# Nanobody variants against the flagellar protein FlgN

The target was FlgN from *Anaerosalibacter massiliensis*.

Target sequence: MVTFKEELMRILEKQLDLLINLDRVVVEKTELIIDNDVDRLNEMITKEERLIDKIASLELEREHLLDSWGITKEMPLSTIISEMPGEKKDIEILREKLCNILISIDEKNKTNNFLIKDSLEWIEFNLNLMTNATTPYIYGNENKKTSSKNNFFDRQV

Starting nanobody, numbered sequentially: QVQLQESGGGLVQAGGSLRLSCAASGSTSGIVLMGWYRQAPGKQRELLASIFRSGVKSYADSVKDRFTISRDNAKNTVYLQINSLKPEDTAVYYCNSLAADENDELHPYWGQGTQVTVSS

In silico complex, binder last:
């Protein structure tokens, strides 16, 4: 039997793997912009879009998992983890890794920020990790209104 | 192991209010979360609200302004206050709980449901 914790961790681990790949793509994009390599940049943008789509699909899986266990999708991940019984160290480490990789992507994406920033804000909203760890100044600061105006995922769906 | 008993449903006119109750019995010490679903004929179940033992709660966006979940830990009872009722709120309302066993494994439980009918 697969437990709630095991199913949640499986989804989060897959999201982490995709975000690690996205982090690498962001680095490669910056280099291609500097080199003015339009053809490779277009290929990298396509790869980035596919990764973002896969991350969004995993977020829908997470929402369906929470619903099947009676947890509203609006419940923050940090709250879910804190309320879980038993050992939590492994899922807390996973949450921190997710927060750290999202911070890494955001830091690297200052010059590439349109597509990556929109996708991070969408993921952050749906994962709830960034609202607790890294996004108080994005999430609670109205000076960063770009997320609601230029949501990349909204245009893709 | 956990039994859930809903009450408080019935017939009410549009604009009215009801308070649903769900009492848990049996092996209640492991209950981590309680909540409410509804299901109208021909529609999928809709999760409405969840509340943890700690009191932290969350609502579906569709009902956030009209519904309030609360709990009484001493009675192992959760309540759903539903205000400004509309005919589209007509459904069977189910209580659910999530409870840990002695191995800290979570198990879901459902009640039998209580009918809410909103007349225009």
């Amino acid at each position: 039997m697969v437990t709630f914790k095991e199913e949640l961790m499986r989804i989060l681990e897959k999201q982490l793997d995709l975000l690690i790949n996205l982090d690498r793509v962001v680095v490669e994009k910056t280099e291609l912009i500097i080199d003015n390599d339009v053809d490779r940049l277009n290929e990298m943008i396509t790869k980035e879009e596919r990764l973002i789509d896969k991350i969004a699909s995993l977020e829908l899986e997470r929402e369906h998992l929470l619903d099947s266990w009676g947890i509203t999708k609006e419940m923050p991940l940090s709250t879910i983890i804190s309320e879980m019984p038993g050992e939590k160290k492994d899922i807390e480490i996973l949450r921190e890794k997710l927060c750290n990789i999202l911070i890494s992507i955001d830091e690297k994406n200052k010059t590439n920020n349109f597509l990556i920033k929109d996708s991070l804000e969408w993921i952050e909203f749906n994962l709830n990790l960034m609202t607790n760890a890294t996004t108080p100044y994005i999430y609670g600061n109205e000076n960063k209104k770009t997320s609601s105006k230029n949501n990349f995922f909204d245009r893709q769906v | 192991q956990v039994q859930l008993q809903e009450s408080g449903g019935g017939l009410v006119q549009a604009g009215g209010s009801l308070r649903l109750s769900c009492a848990a019995s049996g092996s209640t010490s492991g209950i981590v979360l309680m909540g409410w679903y509804r299901q109208a004929p021909g529609k999928q179940r809709e999760l409405l609200a969840s509340i943890f033992r700690s009191g932290v709660k969350s609502y579906a966006d569709s009902v956030k302004d009209r519904f309030t979940i609360s709990r009484d830990n001493a009675k192992n009872t959760v309540y759903l206050q539903i205000n400004s009722l509309k005919p589209e709120d007509t459904a069977v309302y189910y209580c659910n709980s999530l409870a840990a066993d002695e191995n800290d494994e979570l198990h879901p439980y459902w009640g039998q449901g209580t009918q809410v009918t909103v007349s225009s």

All structures and binding outcomes were computed from models of the complex, not measured.

## 1. S50->G and D104->W

Replacing S50->G in CDR2 and D104->W in CDR3 made predicted binding much weaker than for the starting design, the current lead. Glycine lost the hydrogen bonds from S50 to the backbone of target G70 and T72, while W104 lay against target P85 and G86 as the aspartate had. The missing hydroxyl was a plausible cause, though neither replacement was tested alone.

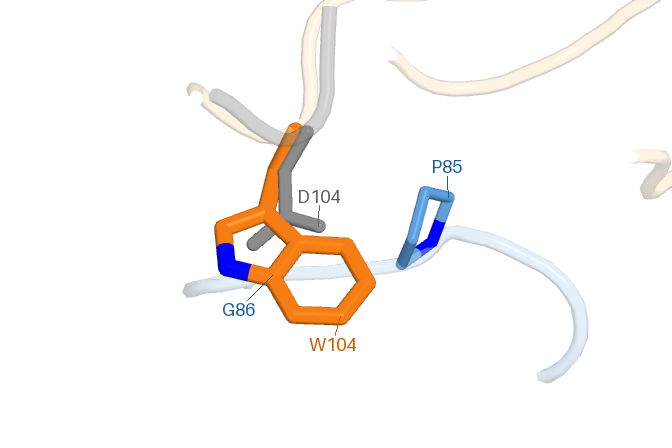
D104->W beside target P85 and G86, with the old side chain gray, the new one orange and target residues blue. In every panel, a dashed line is a polar contact in that particular model; the discussion ignores those that don't recur across predictions.

## 2. F52->W and H107->Y

The variant with F52->W in CDR2 and H107->Y in CDR3 underperformed badly in silico. F52 had rested on target M75, T79 and E83; the larger tryptophan kept E83 but exchanged the others for I71, suggesting an altered fit. Y107 reached target M1, whereas histidine had only grazed target W69.

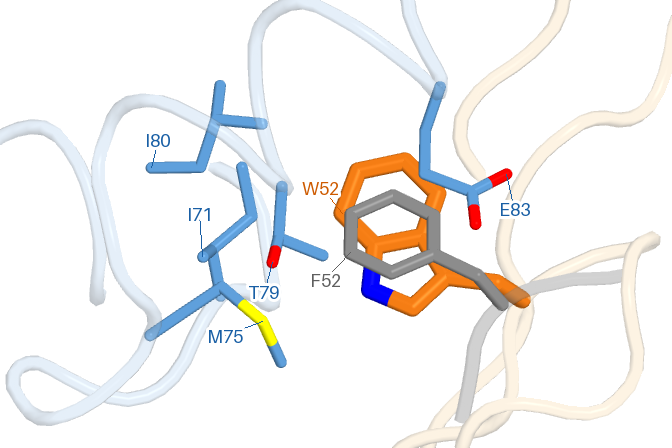
F52->W with target I71, M75, T79, I80 and E83.

## 3. L106->F

L106->F in CDR3 was predicted to impair binding severely. Leucine had nestled against target F4, W69 and P85, and the variant could not be placed reliably. A rigid ring may have been too bulky for this hydrophobic patch.

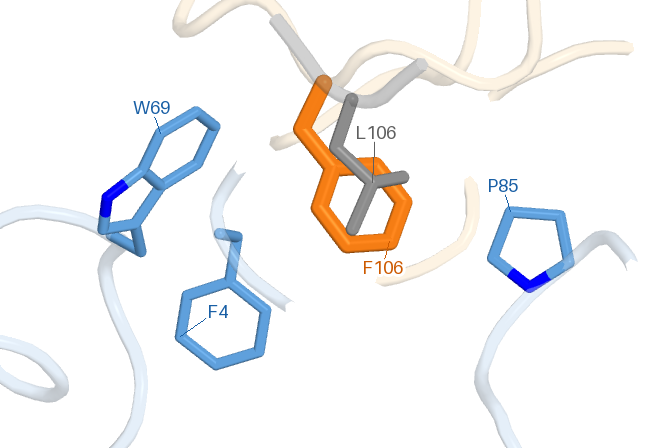
L106->F with target F4, W69 and P85.

## 4. V56->S and K57->T

Together, V56->S and K57->T in CDR2 were predicted to be harmless but brought no gain, so the current lead stood. Serine gave up valine's packing on target T79, and position 57 remained at the fringe of target M75. New contacts from binder L33 to target I71 and binder F52 to target I80 may have compensated.

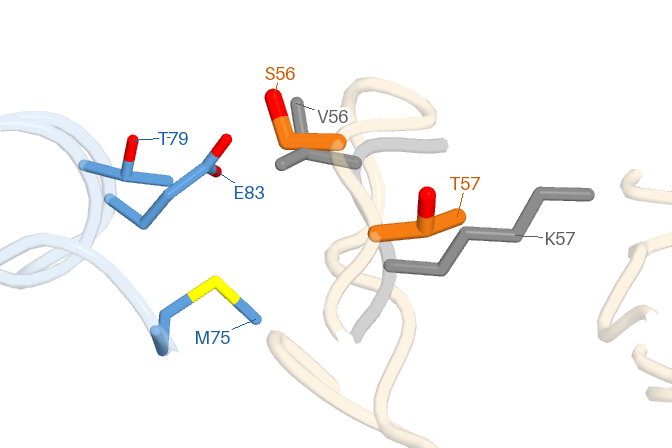
V56->S and K57->T with target M75, T79 and E83.

## 5. K57->T

On its own, K57->T was computed to be unfavorable. Both lysine and threonine only brushed target M75, so direct contacts did not explain the result, although binder S50 lost its bond to the target T72 backbone. Comparison with variant 4 suggested that V56->S had offset this cost.

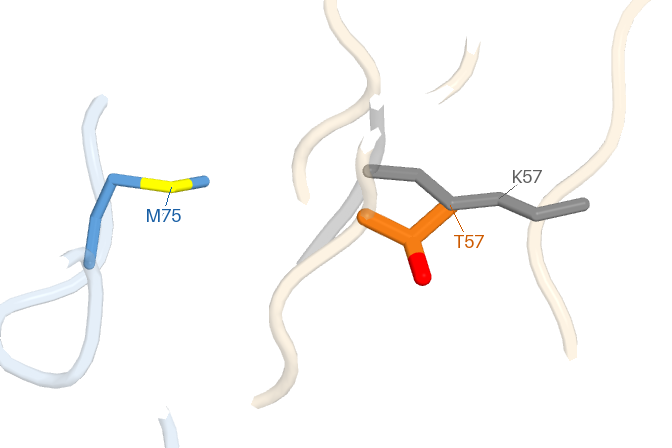
K57->T beside target M75.

## 6. P108->E

Predicted binding was far weaker with P108->E in CDR3. Proline had packed against target W69, whereas glutamate merely skimmed target S68. The replacement removed a nonpolar partner for the tryptophan and may also have loosened the loop.

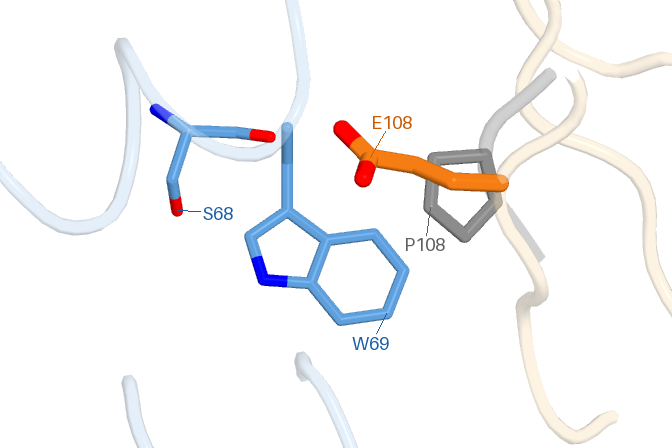
P108->E with target S68 and W69.

## 7. V56->L and L98->F

Combining V56->L in CDR2 with L98->F in CDR3 was predicted to be very harmful. Position 56 moved from target T79 to M75, and F98 retained target W69 but lost leucine's contact with I71. Binder S50 and F52 also lost contacts, suggesting that added bulk at one or both sites shifted the interface.

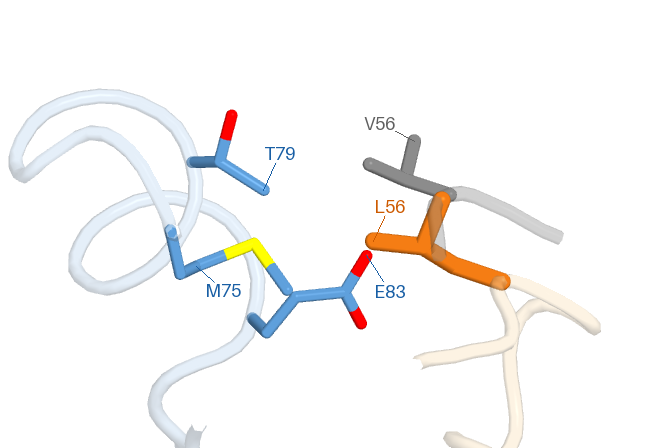
V56->L with target M75, T79 and E83.

## 8. H107->Y

H107->Y alone underperformed the current lead in silico. Tyrosine traded a marginal contact with target W69 for packing on target M1, while binder S50, F52 and S58 lost contacts with target T72, T79 and M75, respectively. The drop was smaller than in variant 2, implying that F52->W had added to the penalty there.

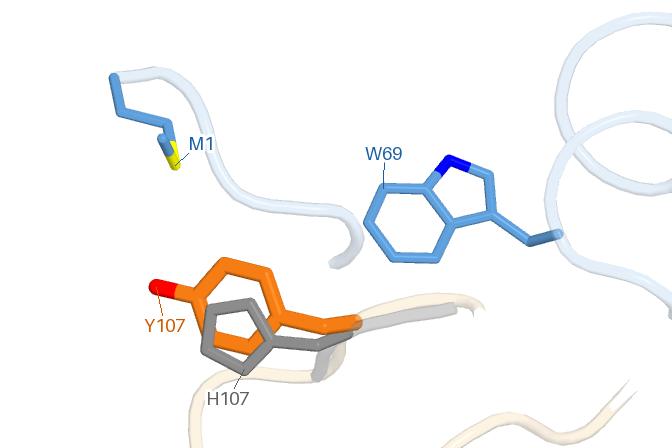
H107->Y with target M1 and W69.

## 9. S54->A and L98->I

S54->A in CDR2, paired with L98->I in CDR3, was computed to be strongly unfavorable, and no dependable binding arrangement emerged. Alanine lacked the hydroxyl that had bonded to target E83, and isoleucine's branching near the backbone may have fitted target W69 and I71 less well than leucine. Either could have been responsible.

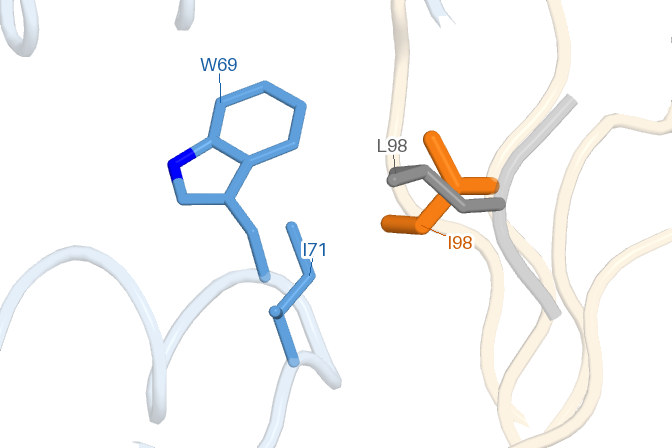
L98->I with target W69 and I71.

## 10. S50->D

S50->D in CDR2 was predicted to improve binding, and this variant became the current lead. Serine had bonded to the backbone of target G70 and T72. Aspartate gave up G70 but packed against T72 and hydrogen-bonded to both its backbone and side chain. A carboxylate can accept bonds from an amide and a hydroxyl at once, which probably suited this threonine. Binder L33 also gained contact with target I71.

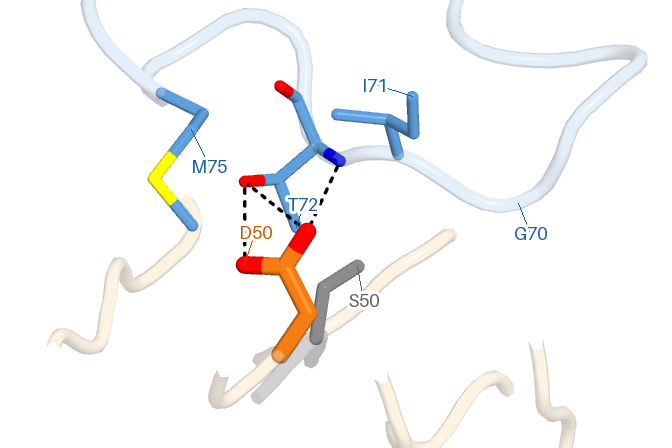
S50->D with target G70, I71, T72 and M75.

## 11. E102->D

E102->D in CDR3 left predicted binding essentially unchanged and was not retained. Neither acidic side chain made a lasting contact with the target, so shortening it presumably mattered little.

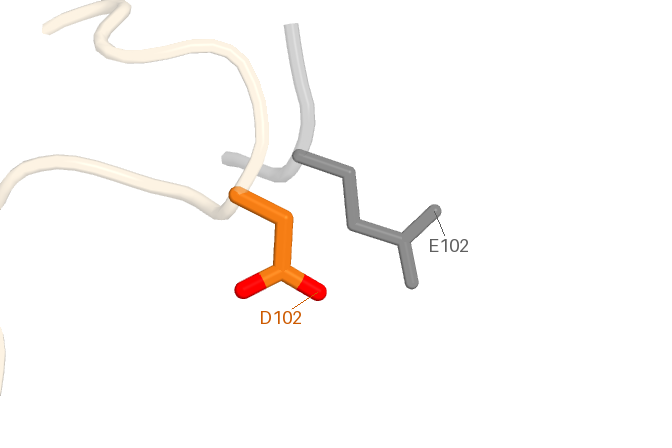
E102->D, with no target residue close enough to be drawn.

## 12. L33->N and S58->G

The variant carrying L33->N in CDR1 and S58->G in CDR2 outperformed the current lead in silico and replaced it, keeping D50. Both positions withdrew from the target. N33 lost leucine's packing on target I71, and G58 lost serine's hydrogen bonds to target T72 and the M75 backbone, along with its packing on M75.

In exchange, binder D50 and F52 gained contact with target I71, and F52 also reached I80. Binder L106 and P108 left target W69, and binder N96 lost its bond to the target G70 backbone. The replacements may have let CDR2 settle more closely, but their individual contributions were unresolved.

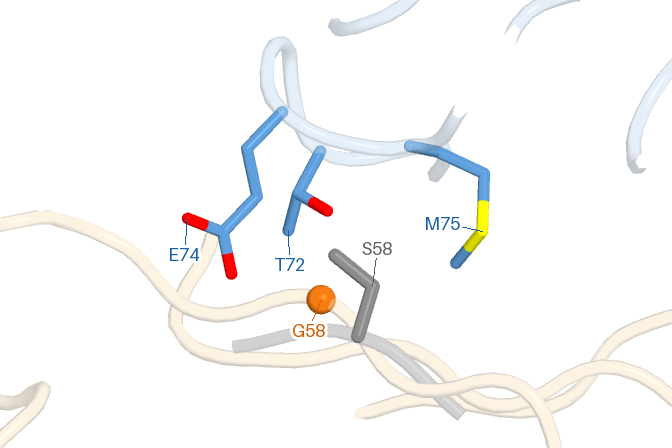
S58->G with target T72, E74 and M75.

## 13. G58->N

G58->N in CDR2 weakened predicted binding sharply. Glycine had lain just within reach of target T72, E74 and M75, and the variant yielded no credible complex. The site had earlier accommodated serine, so asparagine may have exceeded the available room.

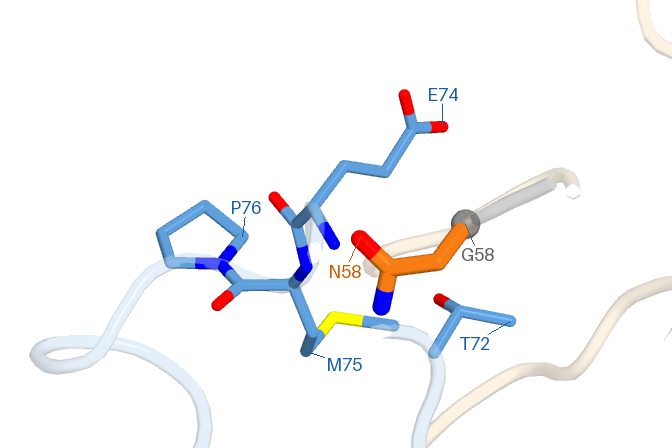
G58->N, overlaid on the earlier design's pose, with target T72, E74, M75 and P76.

## 14. N33->K and F52->R

N33->K in CDR1 and F52->R in CDR2 were predicted to be highly harmful in combination, leaving the complex uncertain. N33 had scarcely met target G70, but F52 had contacted target I71, M75, T79, I80 and E83. Long, positively charged side chains probably suited this largely nonpolar surface poorly, despite the nearby glutamate.

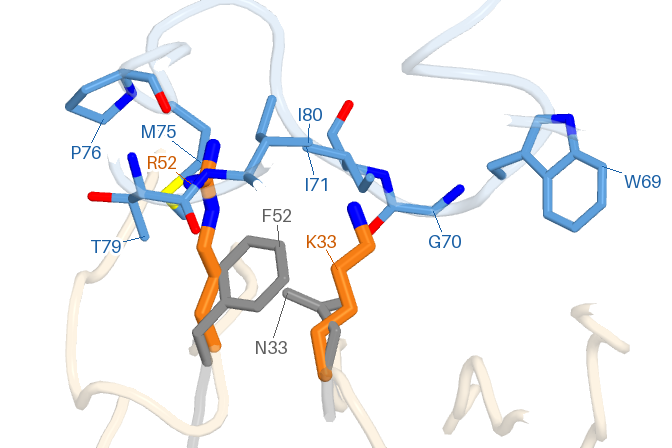
F52->R and N33->K, overlaid on the earlier design's pose, with target W69, G70, I71, M75, P76, T79 and I80.

## 15. F52->I and Y59->L

With F52->I and Y59->L in CDR2, predicted binding was weaker. Isoleucine kept target M75, T79 and E83 but fell short of I71 and I80. Position 59 still bonded to target E74 through its own backbone. Binder R53 gained a salt bridge to target E83, while binder S54 lost its hydrogen bonds there. The reduced reach at position 52 was a plausible cause, but it was not isolated.

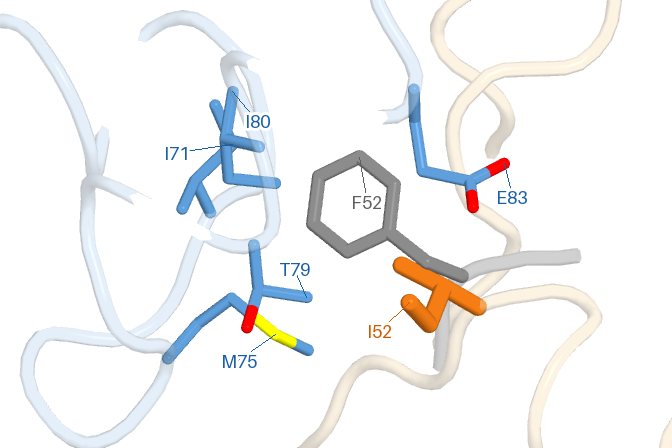
F52->I with target I71, M75, T79, I80 and E83.

## 16. D50->Y and V56->L

The CDR2 pair D50->Y and V56->L was predicted to impair binding greatly, and the model found no reliable placement. Tyrosine removed the carboxylate that had bonded to target T72, while leucine enlarged a side chain already against target M75 and T79. Crowding at either site could have contributed.

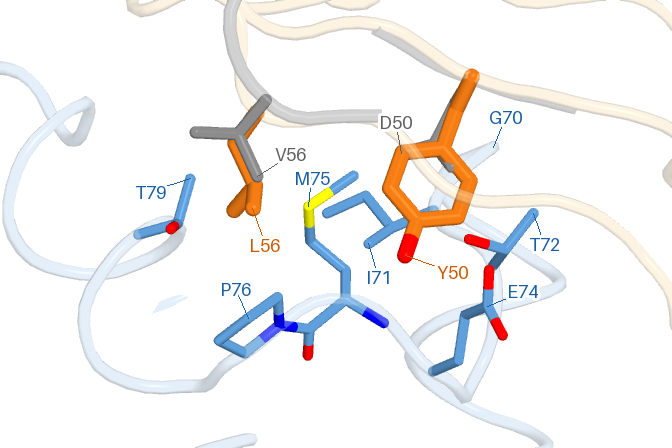
D50->Y and V56->L, overlaid on the earlier design's pose, with target G70, I71, T72, E74, M75, P76 and T79.

## 17. N96->D

N96->D in CDR3 was computed to be highly unfavorable. Asparagine had made only slight contact with target G70, yet the variant had no convincing bound structure. The contacts did not account for this, although a negative charge near backbone carbonyls could have been costly.

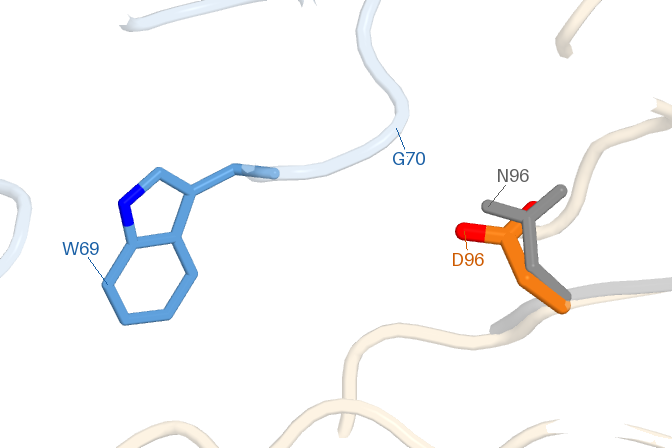
N96->D, overlaid on the earlier design's pose, with target W69 and G70.

## 18. D50->S and R53->I

D50->S with R53->I, both in CDR2, fell far below the current lead in silico. Serine bonded to the target G70 backbone but lost aspartate's hold on T72, and isoleucine lost arginine's faint contact with target E83. Binder F52 also slipped off target T79 and I80. The result agreed with the preference for aspartate in variant 10, though R53->I may have shared the cost.

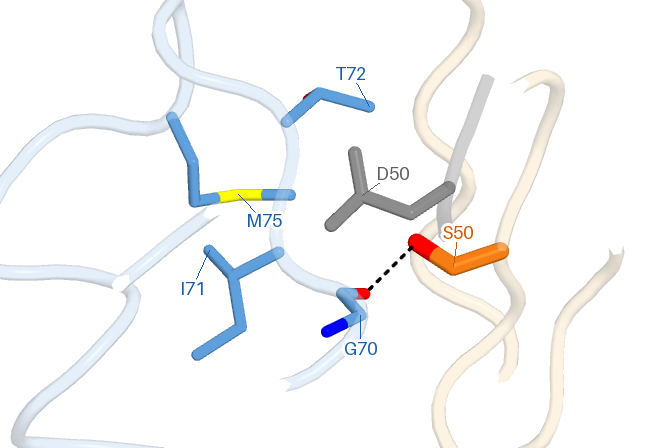
D50->S with target G70, I71, T72 and M75.

## Final design and target preferences

Variant 12 was the best overall. It carried L33->N, S50->D and S58->G, had a confidently modelled interface, and was predicted to bind more strongly than the starting design.

Final sequence: QVQLQESGGGLVQAGGSLRLSCAASGSTSGIVNMGWYRQAPGKQRELLADIFRSGVKGYADSVKDRFTISRDNAKNTVYLQINSLKPEDTAVYYCNSLAADENDELHPYWGQGTQVTVSS

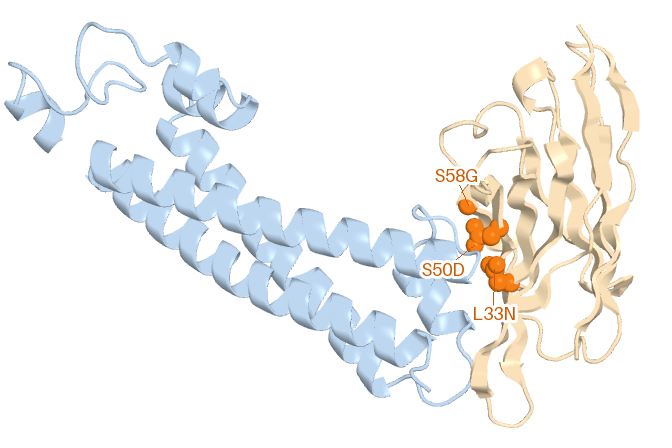
The final complex, with the target pale blue, the binder pale orange and side chains differing from the start shown as orange spheres.

The predictions favored a binder whose CDR2 fitted closely against the target's G70–P76 loop and the following helix. The best-supported choice was aspartate at binder position 50, accepting hydrogen bonds from target T72. Phenylalanine at 52 covered target I71, M75, T79, I80 and E83, and every variant replacing it fared worse, though always with a second replacement. Binder S54 supplied a hydroxyl for target E83. Small side chains were favored at binder positions 56 and 58, with G58 succeeding alongside N33.

Around this core, framework L47 lay against target D67 and G70–T72, while binder K64 and the Y59 backbone engaged target E74. In CDR3, the predictions favored leucine at 98 against target W69 and I71, and leucine at 106, which joined binder A100 and D104 against target P85.

The models argued against added bulk at binder positions 106 and 107, a side chain as large as asparagine at 58, negative charge at 96 or 108, and K57->T alone. Paired replacements also cautioned against large side chains at 50, 56 and 98, and against positive charge at 33 and 52.